# Nanobody variants against a Sphingobium DUF1653 protein

The target is a DUF1653 domain-containing protein from an unclassified Sphingobium, possibly a single domain of it.

Target sequence: MNTRRKPAAAKADPRKSIERLLAEHNEHRRLVGKNFVHRASGDSYQLLALAHTESGNELVAVYCLNAMSRLKFTRPMTEFLDRFEEGLGIKQETE

Starting nanobody, numbered sequentially along the chain: QVQLQESGGGLVQAGGSLRLSCAASGSISSIRQTGWYRQAPGKLRELVAAISKRGNTVYADSVKGRFTISRDNAKNTVYLQMNSLKAEDTAVYYCNAYLWSGGVGSHYWGQGTQVTVSS

Backbone model:
Amino acid sequence: MNTRRKPAAAKADPRKSIERLLAEHNEHRRLVGKNFVHRASGDSYQLLALAHTESGNELVAVYCLNAMSRLKFTRPMTEFLDRFEEGLGIKQETE
Amino acid sequence: QVQLQESGGGLVQAGGSLRLSCAASGSISSIRQTGWYRQAPGKLRELVAAISKRGNTVYADSVKGRFTISRDNAKNTVYLQMNSLKAEDTAVYYCNAYLWSGGVGSHYWGQGTQVTVSS
């Protein structure tokens, strides 16, 4: 006797549309290349790129300490903006 | 409340050197970064160099290898050693302190010191 199994329900794809991924990137694109200050430590970092995680498509900041950029770090972009302040580089008033 | 006093600016020939000083006073325990910014006439203010409380440094590409930022904690003073000066370095140089306290970031500025590099 064959036991018939119900097919598993298809799981929702967690990925965002290409249009949404581009919109998220474009929202923050002017920040790429700029210096940021980690608020608590005062250490200076450079935002190198924006990326999305492959699983879940979370927008992340890719950044390095100083110009010696072999050590790269990532953090969700919302958390990056909470913990880092845009440096006073090119413009006197950026707010 | 932080007060910043710059000194060491002046007139110098191209290829020469100057050392700027920024002495901090007041509620300095909250300072997380001290840095130098410069502004030439008709241009936007730009970062030159900064040093964090832990000694992490950053430099503008245009000054790397020529300028050195350092700090004397005993004197609460940050220095900018400027070597191999060029006409393009002519600007008013401002000291800035970034403070982080009670979840609030603040910037304090000195009044500026003129650096003029002649050919």
């Amino acid at each position: 006797m064959n036991t018939r199994r119900k097919p598993a329900a298809a799981k929702a794809d967690p990925r965002k549309s290409i249009e949404r991924l581009l919109a998220e990137h474009n929202e923050h694109r002017r920040l790429v290349g700029k210096n940021f200050v980690h608020r608590a430590s005062g250490d200076s970092y450079q935002l190198l790129a924006l990326a999305h995680t492959e699983s879940g498509n979370e927008l992340v900041a890719v950044y390095c300490l100083n110009a010696m950029s072999r050590l790269k770090f990532t953090r969700p972009m919302t958390e990056f903006l909470d913990r880092f302040e845009e440096g006073l580089g090119i413009k006197q008033e950026t707010e | 409340q932080v007060q910043l006093q710059e000194s060491g600016g002046g007139l110098v020939q191209a290829g020469g050197s100057l050392r700027l000083s920024c002495a901090a006073s007041g509620s300095i325990s909250s300072i997380r970064q001290t840095g130098w910014y410069r502004q030439a006439p008709g241009k936007l203010r730009e970062l030159v160099a900064a040093i964090s409380k832990r000694g992490n440094t950053v430099y503008a590409d245009s000054v790397k290898g020529r300028f050195t930022i350092s700090r004397d904690n005993a004197k609460n003073t940050v220095y900018l050693q400027m070597n191999s000066l060029k006409a393009e370095d002519t600007a008013v140089y401002y000291c800035n302190a970034y403070l982080w306290s009670g979840g609030v970031g603040s910037h304090y500025w000195g009044q500026g010191t003129q650096v003029t590099v002649s050919s």

All structures and effects reported here come from computational prediction, not from measurement.

## CDR1 and CDR3 around the target's 39–42 turn

The first variant, R32->V in CDR1, leaves predicted affinity for the target about as it is. The binder's R32 hydrogen bonds to the backbone of target A40. Valine gives up that bond and rests against target G42, which binder Q33 now touches too. The added packing may offset the lost bond. The starting design is kept.

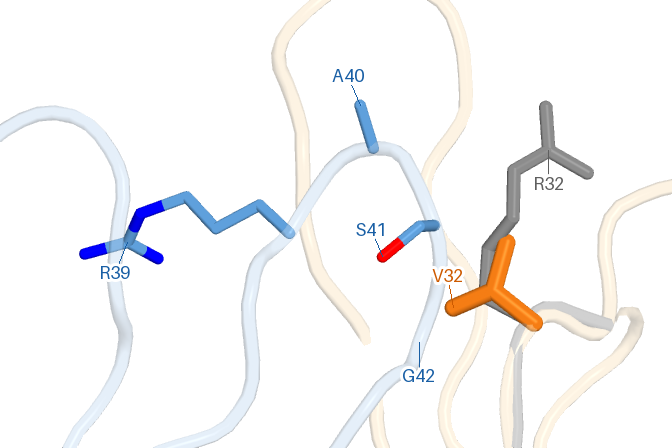
R32->V beside target R39, A40, S41 and G42, with the old side chain in gray, the new one in orange and target residues in blue. These views use one predicted model apiece and draw its polar contacts as dashes; the text counts only contacts that most of the models share.

The effect of Q33->R, one position along CDR1, on predicted binding is positive. Glutamine packs against target V37 and hydrogen bonds to S44 and the backbone of G42. Arginine keeps all of this, adds packing against G42 and reaches the backbone of target L88 with another hydrogen bond. Its length and multiple donors plausibly let it bridge two separate stretches of the target.

The pose also shifts. Binder N56, Y98 and W100 gain contacts with target S44, R39 and A40, respectively, while binder Y37, L44 and S52 lose some packing, so the benefit may not be purely local. This becomes the best design so far, and R33 is carried forward.

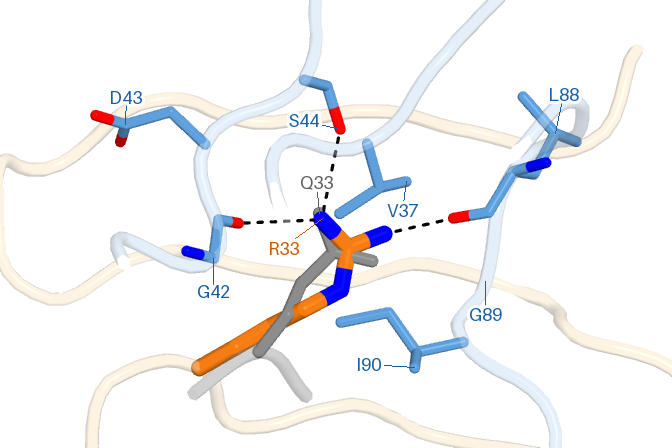
Q33->R among target V37, G42, S44 and L88.

Y98->N in CDR3 leaves the predicted hold on the target far looser than that of the best design so far. Tyrosine hydrogen bonds to the backbone of target R39 and packs against R39 and I90, whereas asparagine makes no lasting contact. Binder R32 picks up interactions with target H38 and R39, but these do not compensate. A short polar side chain seems unable to cover the distance that the ring spans, and Y98 stays.

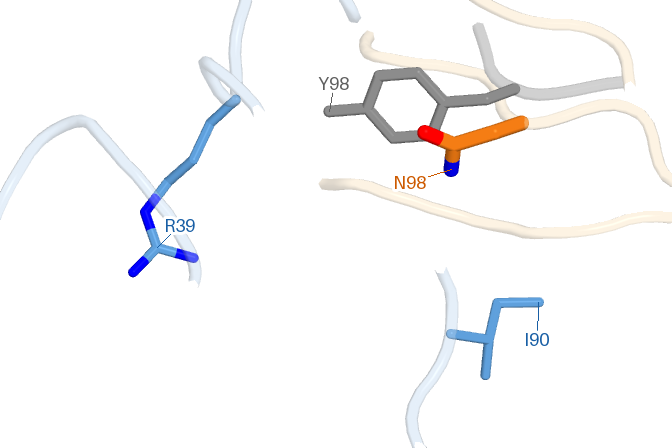
Y98->N near target R39 and I90.

With R32->G in CDR1, the binder likely ranks far below the best design so far. In the current pose arginine lies against target S41, while glycine only grazes A40 and S41. Although binder S52 gains packing on target G42, CDR2 otherwise loosens: N56 and V58 come away from target S44, and T57 loses its backbone hydrogen bond to target N66.

Valine was tolerated here, albeit before R33 was introduced, so the missing charge is an unlikely explanation by itself. Glycine may instead make the loop too flexible. R32 is retained.

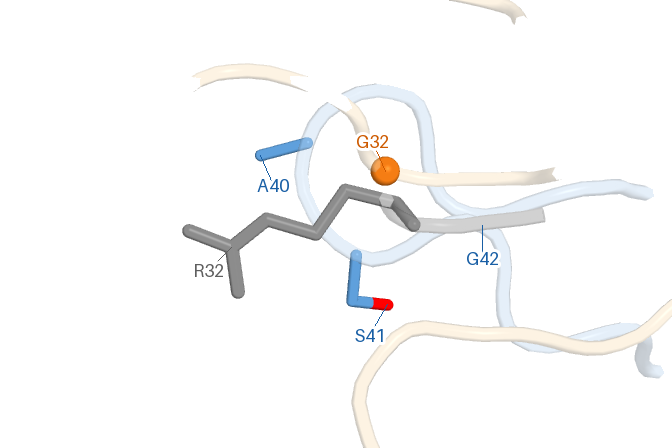
R32->G next to target A40, S41 and G42.

If the binder takes on R33->G, its engagement with the target will likely be severely impaired. The change removes the side chain that packs against target V37 and G42 and hydrogen bonds to G42, S44 and L88. The variant has no reliably predicted pose, so its contacts cannot be described. Losing so many links at once is a plausible cause, perhaps compounded by flexibility, and the change is dropped.

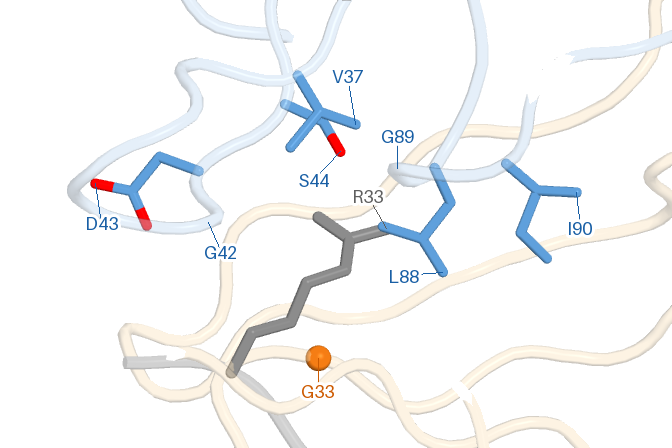
R33->G with target V37, G42, S44 and L88 around it.

## Between the target's 42–45 strand and its 88–92 loop

With R54->Q in CDR2, predicted binding stays about level. Arginine packs against target D43 and forms a salt bridge with it, while glutamine hardly reaches that residue. The charge pair thus appears to contribute little, as often happens when water competes for exposed charges. With no gain from the change, R54 remains.

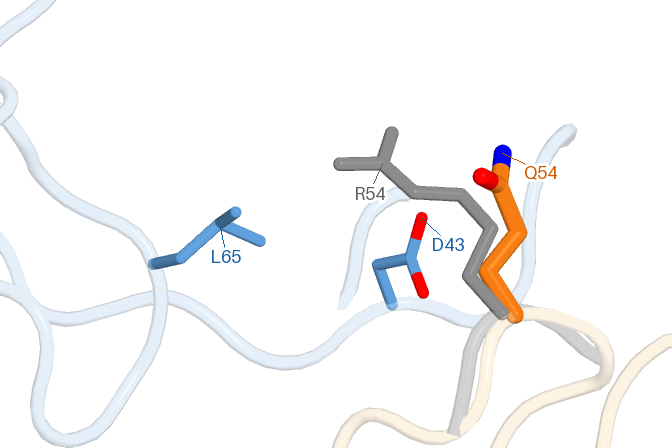
R54->Q beside target D43 and L65.

Y98->T in CDR3 weakens predicted affinity. Threonine loses the tyrosine's hydrogen bond and packing at target R39 and only brushes I90. Elsewhere, binder Y37 gains a hydrogen bond to the backbone of target I90 and binder S52 packs against G42, while binder N56 loses its packing on S44. The drop is smaller than with asparagine, but both results suggest that this position needs bulk and reach. Tyrosine is kept.

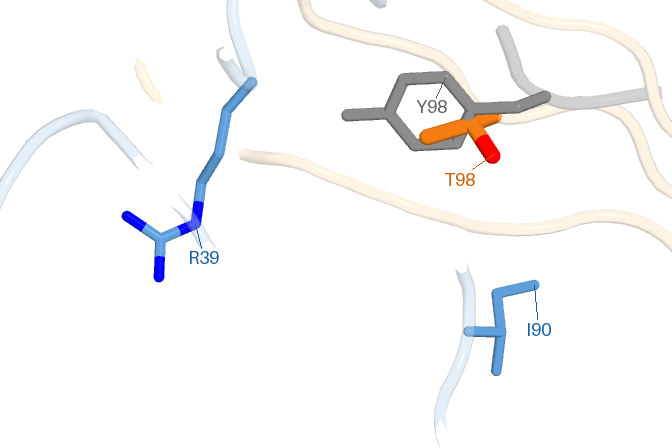
Y98->T near target R39 and I90.

The effect of R33->A in CDR1 on predicted binding is strongly negative. In place of arginine's network with target V37, G42, S44 and L88, alanine has only a faint contact with G42. The pose moves, and binder T57 loses its backbone bond to target N66. Alanine does not free the backbone as glycine does, so the two variants together point to the arginine side chain itself as an anchor. R33 stays.

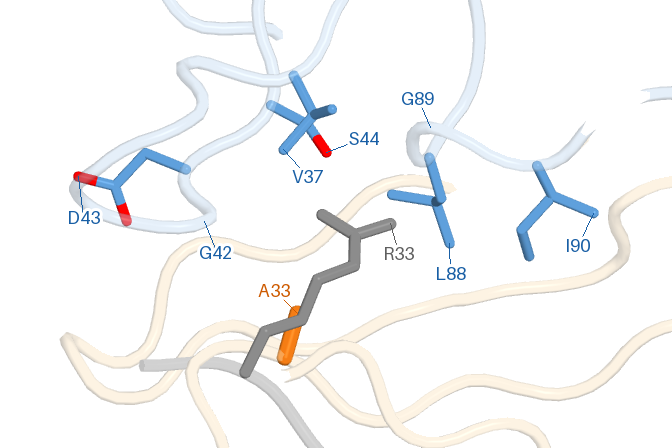
R33->A among target V37, G42, S44 and L88.

Y59->F, at the end of CDR2, leaves the predicted hold on the target much as it was. Both rings make only marginal contact with target L88. The change removes a hydroxyl with no evident partner on the target, which fits the neutral result. It is not carried forward.

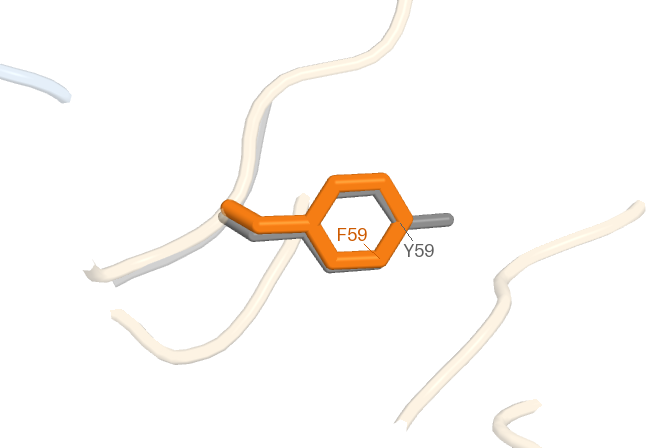
Y59->F, with no target residue near enough to be drawn.

With S52->K in CDR2, the binder likely ranks far below the best design so far. Serine sits against target D43 and hydrogen bonds to it. Lysine could in principle pair with that aspartate, yet no dependable pose emerges for the variant. A long side chain probably cannot fit where serine lies so close to the target strand, whatever its charge. S52 is retained.

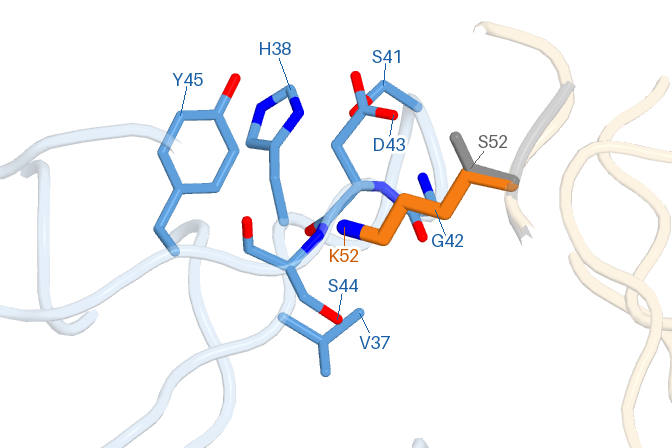
S52->K, with the variant laid onto the earlier design's pose, near target S41, G42, D43 and S44.

If the binder takes on Y98->W in CDR3, its engagement with the target will likely be enhanced. Tryptophan keeps the hydrogen bond to the backbone of target R39 and the packing against I90, though it no longer packs against R39. With no new contact, the reason for the gain is not obvious. The larger ring may fill the space beside I90 better while still offering a hydrogen bond donor, which would fit the losses with asparagine and threonine. The best design so far now carries R33 and W98.

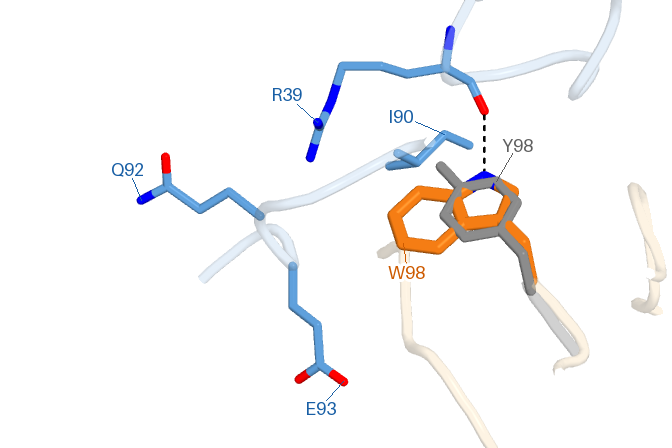
Y98->W with target R39, I90, Q92 and E93.

## CDR2 near the target's S44 and L65, and the CDR3 loop

With N56->F in CDR2, predicted binding goes down. Asparagine packs against target S44 and hydrogen bonds to its backbone. Phenylalanine leaves S44 and lies against target L65 and M68, and binder R54 loses its packing on D43. The ring finds hydrophobic partners, but apparently at the expense of a close fit along the strand. The change is dropped.

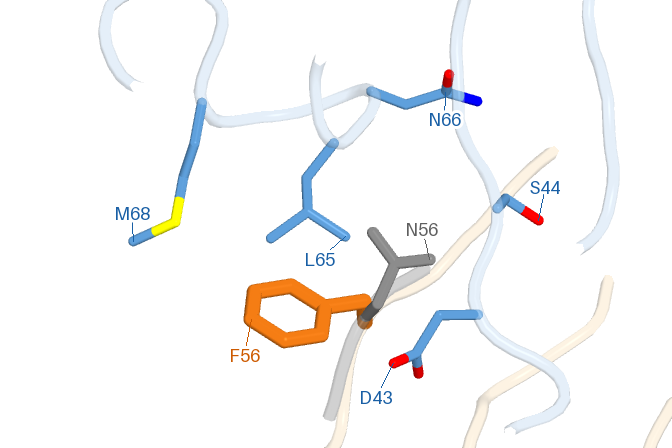
N56->F beside target D43, S44, L65 and M68.

S106->P in CDR3 greatly weakens predicted affinity. Neither serine nor proline is in steady contact with the target, but binder W98 loses its hydrogen bond to the backbone of target R39. Proline restricts the backbone and lacks an amide hydrogen, so it may reshape CDR3 and displace the tryptophan. A residue can therefore matter without touching the target. S106 stays.

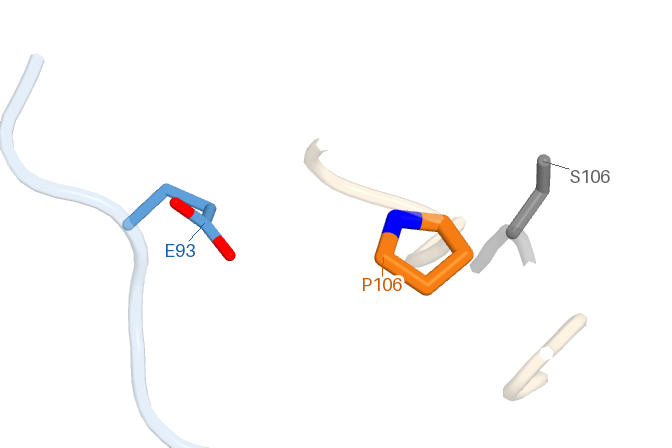
S106->P near target E93.

The effect of N56->R in CDR2 on predicted binding is strongly negative. No trustworthy pose is obtained, so nothing shows what replaces the asparagine's hydrogen bond and packing at target S44. Although target D43 is nearby, a long charged side chain may be hard to accommodate beside the hydrophobic L65 and the binder's own R54. The change is not kept.

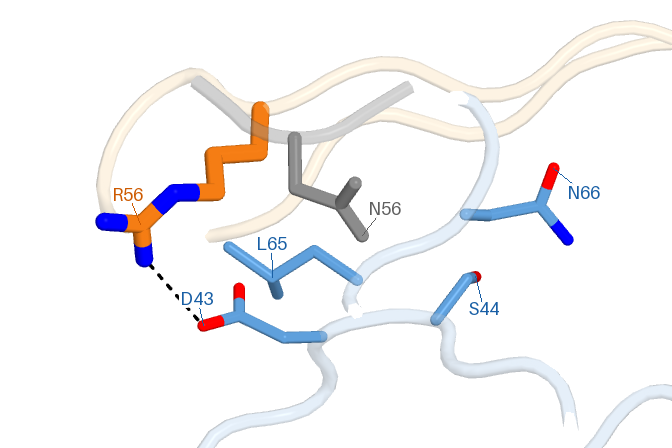
N56->R among target D43, S44, L65 and N66.

N56->I leaves the predicted hold on the target tighter. Isoleucine gives up the hydrogen bond to the backbone of target S44, but keeps the packing there and adds packing against L65. That bond is evidently dispensable. A compact, branched hydrophobic side chain seems to suit this spot because it touches both residues, whereas phenylalanine reaches L65 but loses S44 and arginine brings length and charge. I56 joins R33 and W98 in the best design so far.

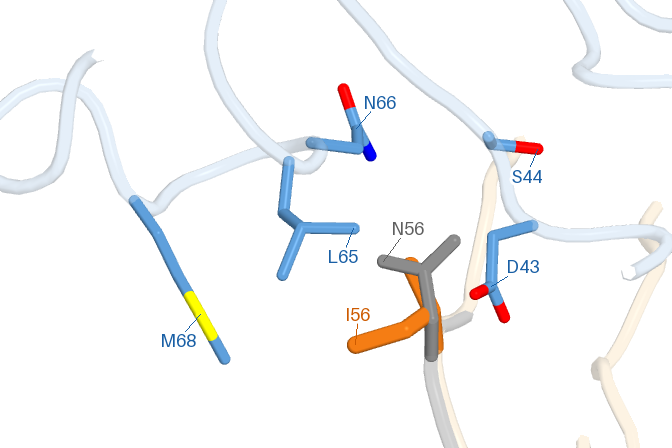
N56->I with target S44, L65, N66 and M68.

With W100->Y in CDR3, the binder likely ranks alongside the best design so far. Both rings pack against target R39 and A40, which suggests that either aromatic face covers this part of the turn adequately. W100 is kept.

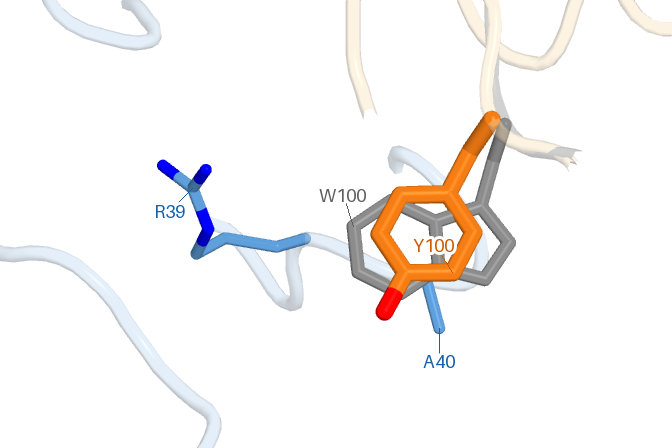
W100->Y next to target R39 and A40.

## The interface as a whole

The best design overall carries Q33->R/N56->I/Y98->W. It is predicted to bind far better than the starting nanobody, and its interface is modelled with confidence.

Final sequence: QVQLQESGGGLVQAGGSLRLSCAASGSISSIRRTGWYRQAPGKLRELVAAISKRGITVYADSVKGRFTISRDNAKNTVYLQMNSLKAEDTAVYYCNAWLWSGGVGSHYWGQGTQVTVSS

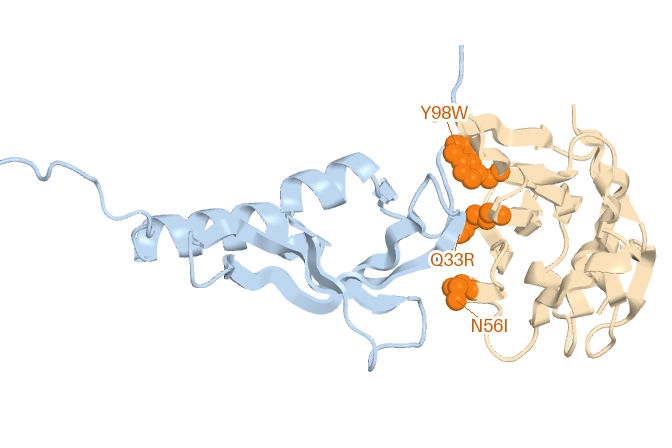
The final complex, with the target in pale blue, the binder in pale orange and the side chains that differ from the start as orange spheres.

The predictions favor a binder that grips the target's 37–44 stretch while also reaching L65 and the 88–92 loop. Binder position 33 does best with arginine, which links target V37, G42 and S44 to the backbone of L88. Position 98 favors a large aromatic hydrogen bond donor, tryptophan over tyrosine, spanning target R39 and I90. Position 56 favors a compact hydrophobic residue such as isoleucine against target S44 and L65. Serine suits position 52 beside target D43, and either tryptophan or tyrosine serves at 100. Binder L47, T57, V58, H107 and W109 also make contacts, but none was varied.

The predictions tolerate valine at binder position 32 in the starting design, loss of the salt bridge at 54 and loss of the hydroxyl at 59. They disfavor small side chains at 33 and 98, glycine at 32, lysine at 52, phenylalanine or arginine at 56, and proline at 106. A positive charge placed near target D43 is no substitute for a side chain that fits.